Mutating a minibinder against a nuclease homologue from Alphaproteobacteria

Target, the nuclease homologue: MLTAAIIVCASLYAIDGDTAKCDGTNLRMLGDGTPYVDGVDTPESGKRAKCPYERQLAEKATRRFAELLRDPNLTIEDSGERGPFNRPLVRFRLGDGRTAGAILLSEDLARVWHRGRHIDWCR

Starting binder: MLIDKFRKGNAEFYLYKLNNGFYRLGFDFKGRYYRGDPIPRSEFSSIEELKRIASKYALERLKEIGFDDEELFSILRSVIQ

The predicted pose of the binder on its target:
Amino acid sequence: MLTAAIIVCASLYAIDGDTAKCDGTNLRMLGDGTPYVDGVDTPESGKRAKCPYERQLAEKATRRFAELLRDPNLTIEDSGERGPFNRPLVRFRLGDGRTAGAILLSEDLARVWHRGRHIDWCR
Amino acid sequence: MLIDKFRKGNAEFYLYKLNNGFYRLGFDFKGRYYRGDPIPRSEFSSIEELKRIASKYALERLKEIGFDDEELFSILRSVIQ
């Protein structure tokens, strides 16, 4: 049985709370590791935020994701699926076995997302 | 496990031993974090050699992906020497 492919990056940094850039390619975070069932979404930053609270939470989520990406044992598991902008859908797995998505969810910096996106961070 | 931390120019470098026994170089430069590919223990005979090899691989990879920052390249070359 083959496991998910591992992506290798020389440059890896958080763009926002659920997207990282790997060697020029945007990688979109999957949820708790269950393929294609649930994703995660984090608040929008900057001008796309619908309220100050969303913007503030977005900054926290981005900083936290950036911290998690620094785990030297972190691996990037490619699901083989692509998102709407042809972005690889991946899991960021830490050395202790947790995914970044699961951690952000547990810290209330992300919410479970389904297609159709109806998350209102301001309420 | 962090096994060494050093600064060169405007970059801060971190050398790690990974859970699987491989080694990895990470570094911060101008607000971005970079990380190299894992390097097996068999490719080097000292930590100083590991720093040089890892920095060489990082420089090669960054050029491959089209990164074009001569300040960073100069810093990496100084570690390679």

All structures and outcomes here were computed rather than measured, and real binding may differ.

1. Scoring G36M suggested poorer binding to the target. G36, in the binder's fourth strand, had made no lasting contact, and with methionine there the complex could not be modelled reliably, leaving no contacts to explain the decline. The starting design remained the baseline.

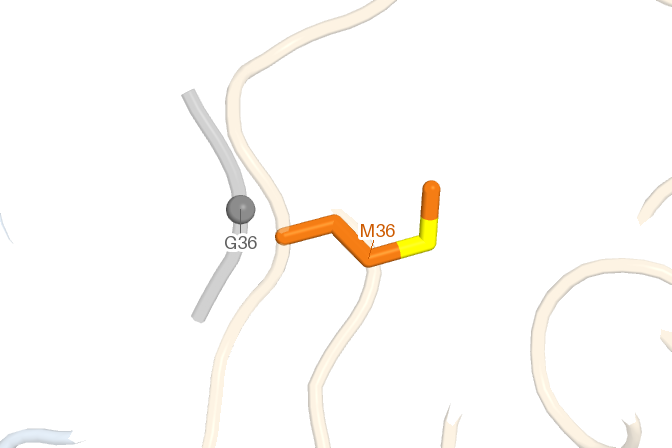
G36M, in the close-up colours of gray for old side chains, orange for new and blue for the target, which here has no residue near enough to draw. Throughout, dashed lines are the polar contacts of just the one model drawn; the description keeps to bonds found in a majority of the models.

2. When it came to F67I, predicted binding got much better, and this became the baseline. Neither side chain at this loop position kept in touch with the target. Elsewhere, binder N19 gained a hydrogen bond to the backbone of target G95, while binder R32 lost its bond to target Y13. The effect was presumably indirect, perhaps through how the binder's own fold settled.

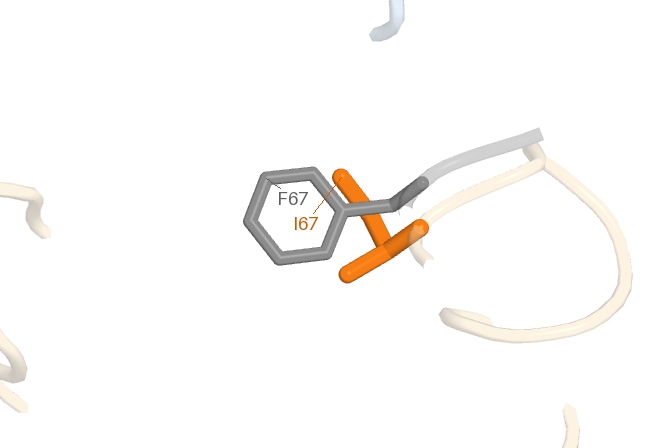
F67I, with no target residue near enough to draw.

3. With Y16M applied to the baseline, predicted binding went down sharply. Y16, in the second strand, had rested against target P72, and the mutant found no dependable placement. Aromatic rings stack well on proline, and flexible methionine was probably a poor substitute for that flat face.

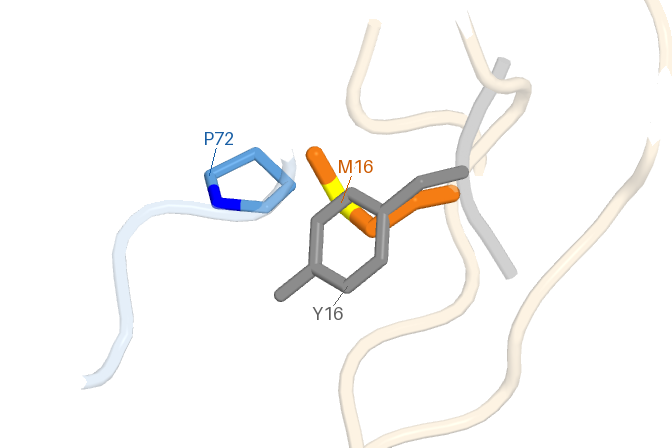
Y16M beside target P72.

4. Scoring Y14W/N19Q suggested much poorer binding. Y14, in the second strand, had only grazed target R70, whereas the loop residue N19 had lain against target N73 and hydrogen-bonded to both N73 and G95. The mutant's position on the target was uncertain. A longer amide could have overshot its partners, or tryptophan could have crowded the edge, but the two effects could not be separated.

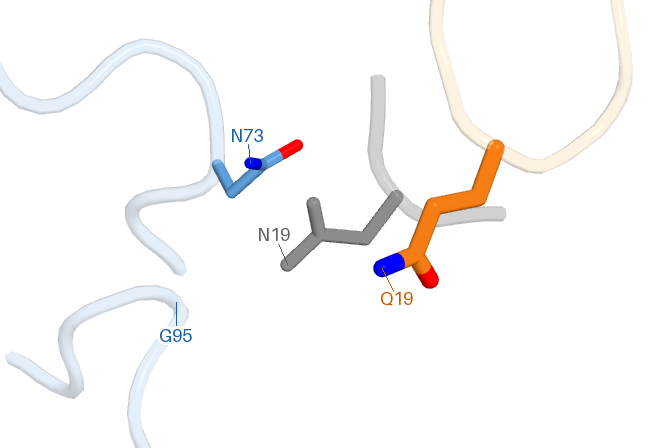
N19Q with target N73 and G95.

5. For R32F, predicted binding got much worse. R32, in the fourth strand, had leaned on target Y13, but phenylalanine met target S11 instead. Binder Y34 moved from target S11 to A10, binder R35 and R61 picked up target L12 and A10 respectively, and binder N19 lost its bond to target G95. I read this as the strand slipping along the target into a less favorable position.

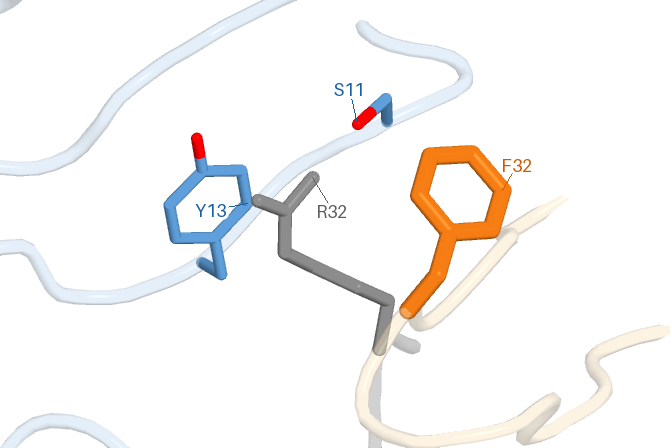
R32F with target S11 and Y13.

6. Once G26A was applied, predicted binding went up, and the mutation joined F67I in the baseline. Neither residue at this third-strand position held a contact with the target, but binder Y33 gained a hydrogen bond to the backbone of target R70. Alanine restricts a backbone more than glycine does, so it may have steadied the sheet that presents Y33.

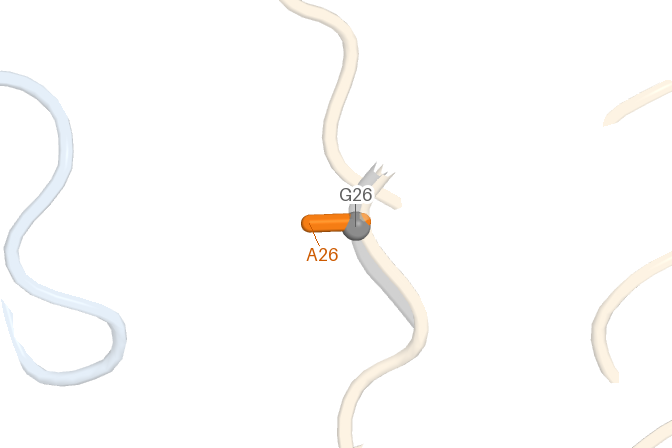
G26A, with no target residue within drawing range.

7. Scoring Y34F suggested essentially unchanged binding, so the baseline kept its tyrosine. Both rings sat against target S11 from the fourth strand. The hydroxyl apparently added little to that contact.

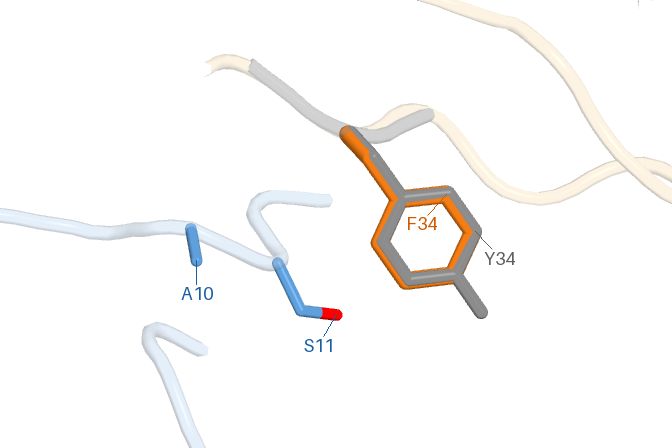
Y34F with target A10 and S11.

8. In the case of G36M/Y57R, predicted binding got better, and both mutations entered the baseline. M36 now made a nonpolar contact with target A10, where glycine had offered nothing. Position 57, in the first helix, had no stable contact as either tyrosine or arginine. G36M alone had fared worse in the starting design, so its value may have depended on Y57R or on the mutations adopted since. Neither member of the pair could take the credit alone.

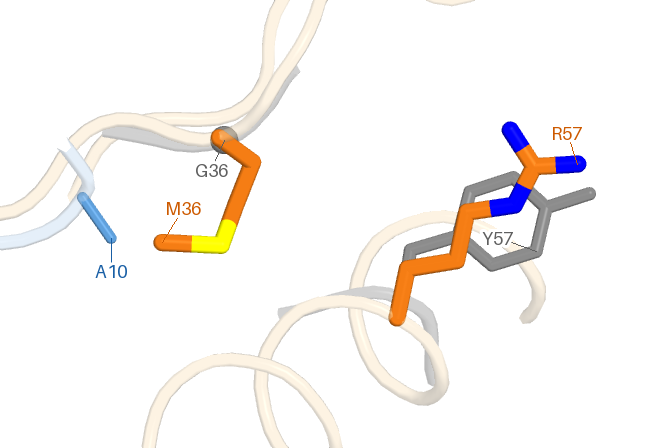
G36M/Y57R with target A10.

9. With Y33T in place, predicted binding went down. In the baseline, fourth-strand Y33 had paired backbone to backbone with target L12, lain along target R70 and hydrogen-bonded to that arginine's backbone. Threonine was left with only a hydrogen bond to R70. It was probably too short to cover the arginine and help hold the two strands together.

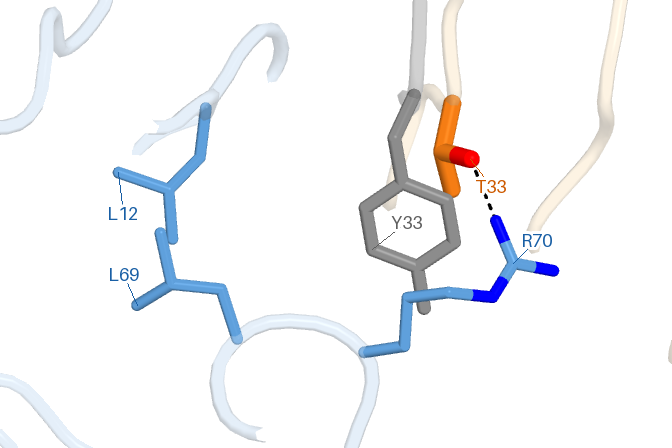
Y33T with target L12, L69 and R70.

10. Scoring D28F/I65K suggested far poorer binding. In the third strand, D28 had formed a salt bridge with target R70, which phenylalanine reduced to simple packing. In the first helix, K65 kept isoleucine's contact with target D23 and added a salt bridge to it. Trading one ion pair for another did not pay. I suspected the loss of D28, although lysine might also have disturbed the helix's packing.

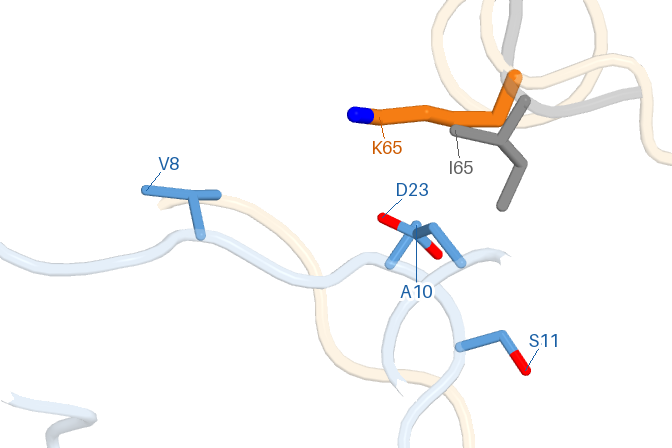
I65K with target V8, A10, S11 and D23.

11. As for R35L, predicted binding got much worse. From the fourth strand, R35 had paired with the backbone of target A10 and reached target L74, touching it and hydrogen-bonding to its backbone. Leucine kept the A10 pairing and met target P72, but lost L74, while binder Y33 lost its pairing with target L12. Arginine's length and hydrogen-bond donors both seemed to matter here.

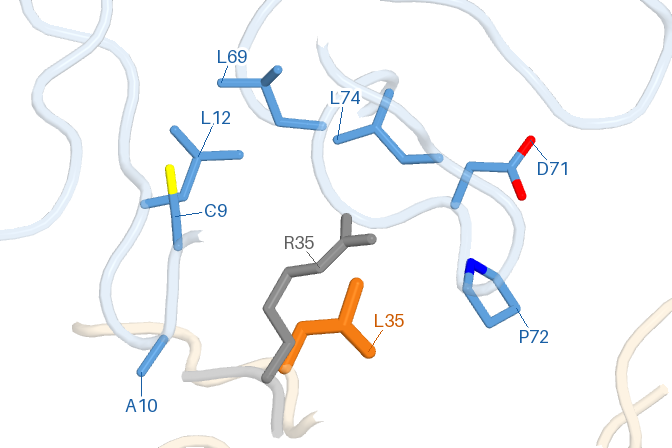
R35L with target residues including A10, L12, P72 and L74.

12. When M36E was applied, predicted binding went down. Glutamate gave up methionine's contact with target A10, and a new contact between binder L18 and target N73 did not make up for it. An alanine methyl group offers a carboxylate no partner, so in this background a nonpolar side chain appeared the better match.

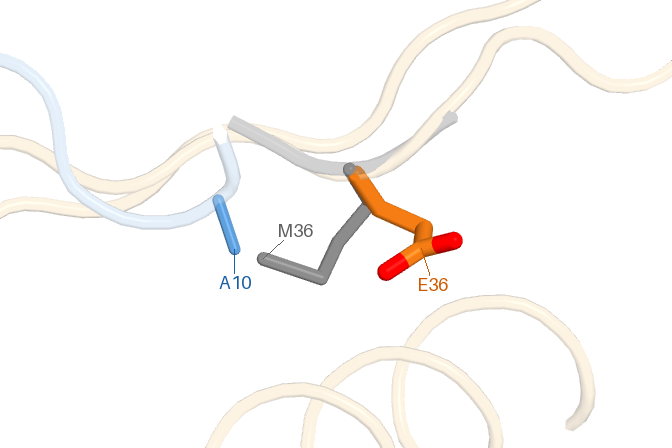
M36E beside target A10.

13. Scoring R24Y suggested much poorer binding. R24, in the third strand, had hydrogen-bonded to the backbone of target P72, and with tyrosine no convincing complex emerged. A rigid ring probably could not bring a donor to that carbonyl as the flexible arginine had.

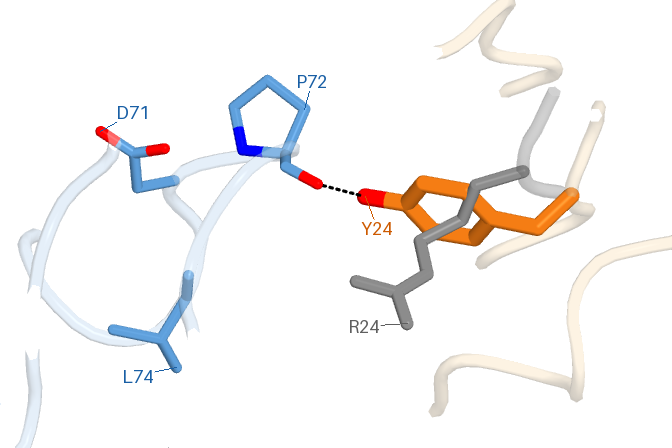
R24Y with target D71, P72 and L74.

14. When it came to Y34D, predicted binding got far worse. Tyrosine had lain against target S11, whereas aspartate only brushed target A10 and S11. Since phenylalanine had been tolerated, the likely cause was the exchange of a broad ring for a short, charged group that also suits strands poorly.

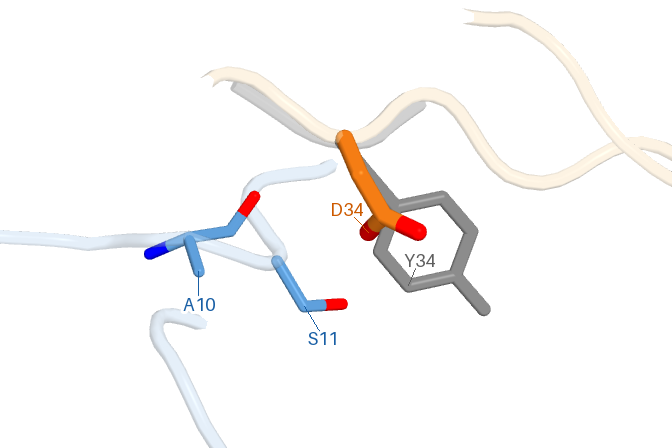
Y34D with target A10 and S11.

15. With D28Y/R35Y applied, predicted binding fell steeply. Y28 lost the salt bridge to target R70 and put nothing in its place. Y35 kept the backbone pairing with target A10 but left L74, lying instead against target R70 and P72 and bonding to the R70 backbone. Binder Y33 lost its hydrogen bonds to target L12 and R70, suggesting that Y35 had intruded on it. Either mutation could have contributed to the fall.

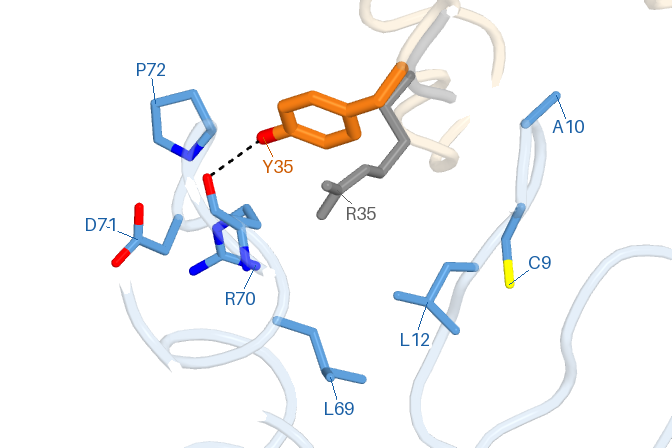
R35Y with target residues including A10, L12, R70 and P72.

16. Scoring R32P/Y33M suggested poorer binding. Proline lost arginine's contact with target Y13, and methionine stayed against target R70 but without tyrosine's hydrogen bonds to target L12 and R70. Binder R35 gained bonds to the backbones of target L69 and D71, which did not offset this. Proline can distort a strand, but Y33T alone had also broken the L12 pairing, so the blame could not be assigned.

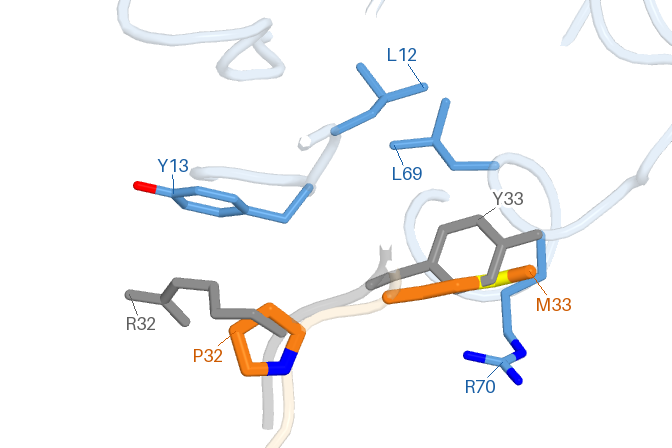
R32P/Y33M with target L12, Y13, L69 and R70.

17. For L18P/Y34E, predicted binding got much worse. L18, in the second strand, had touched target P72, and Y34 had covered target S11. The mutant could not be placed with any certainty. An acid at position 34 had already fared badly, and proline could have disrupted the second strand, so either change might have been enough.

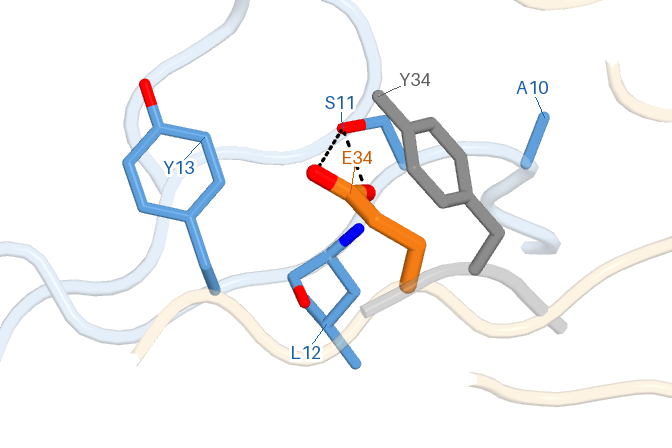
Y34E with target A10, S11, L12 and Y13.

18. Once R35E was applied, predicted binding dropped sharply, and no trustworthy arrangement of the complex remained. Arginine had donated a hydrogen bond to the backbone of target L74, which a charged glutamate side chain cannot do. As with leucine and tyrosine, the result pointed to a need for a long donor reaching the target's loop.

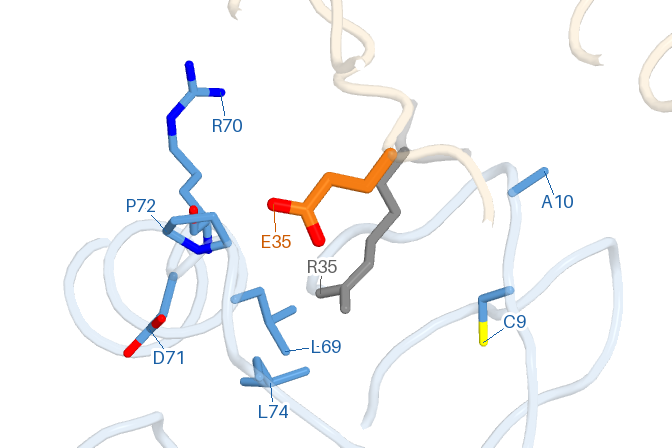
R35E laid onto the baseline's pose, with target residues including A10, D71, P72 and L74.

The best design was the baseline from trial 8, carrying G26A/G36M/Y57R/F67I. It had a confidently modelled interface and was predicted to bind far better than the start.

Final binder: MLIDKFRKGNAEFYLYKLNNGFYRLAFDFKGRYYRMDPIPRSEFSSIEELKRIASKRALERLKEIGIDDEELFSILRSVIQ

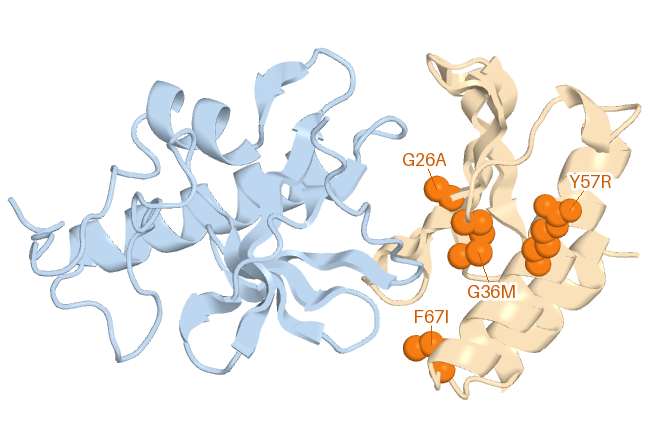
The whole final complex, with the target pale blue, the binder pale orange and the side chains that differ from the start as orange spheres.

Taken together, the predictions favored a binder strand paired with the target's backbone at A10 and L12, with side chains reaching across to target R70 through L74. Along that strand, they preferred R32 against target Y13, tyrosine at 33 along target R70, tyrosine or phenylalanine at 34 over target S11, and arginine at 35 reaching target L74. Methionine at 36 suited target A10, though only in the later background.

Around target P72, they favored the ring of binder Y16 and the hydrogen bond from binder R24. Binder L18 at P72, N19 at N73 and G95, D28 at R70 and I65 at D23 also looked worth keeping, but were only changed in pairs. The indirect gains from F67I and G26A suggested that positions without target contacts deserve attention too. The predictions disfavored acids at binder positions 34 to 36, aromatic replacements for R24 or R32, any tested replacement for Y33 or R35, and the combinations that put proline in a strand or removed the salt bridge to target R70.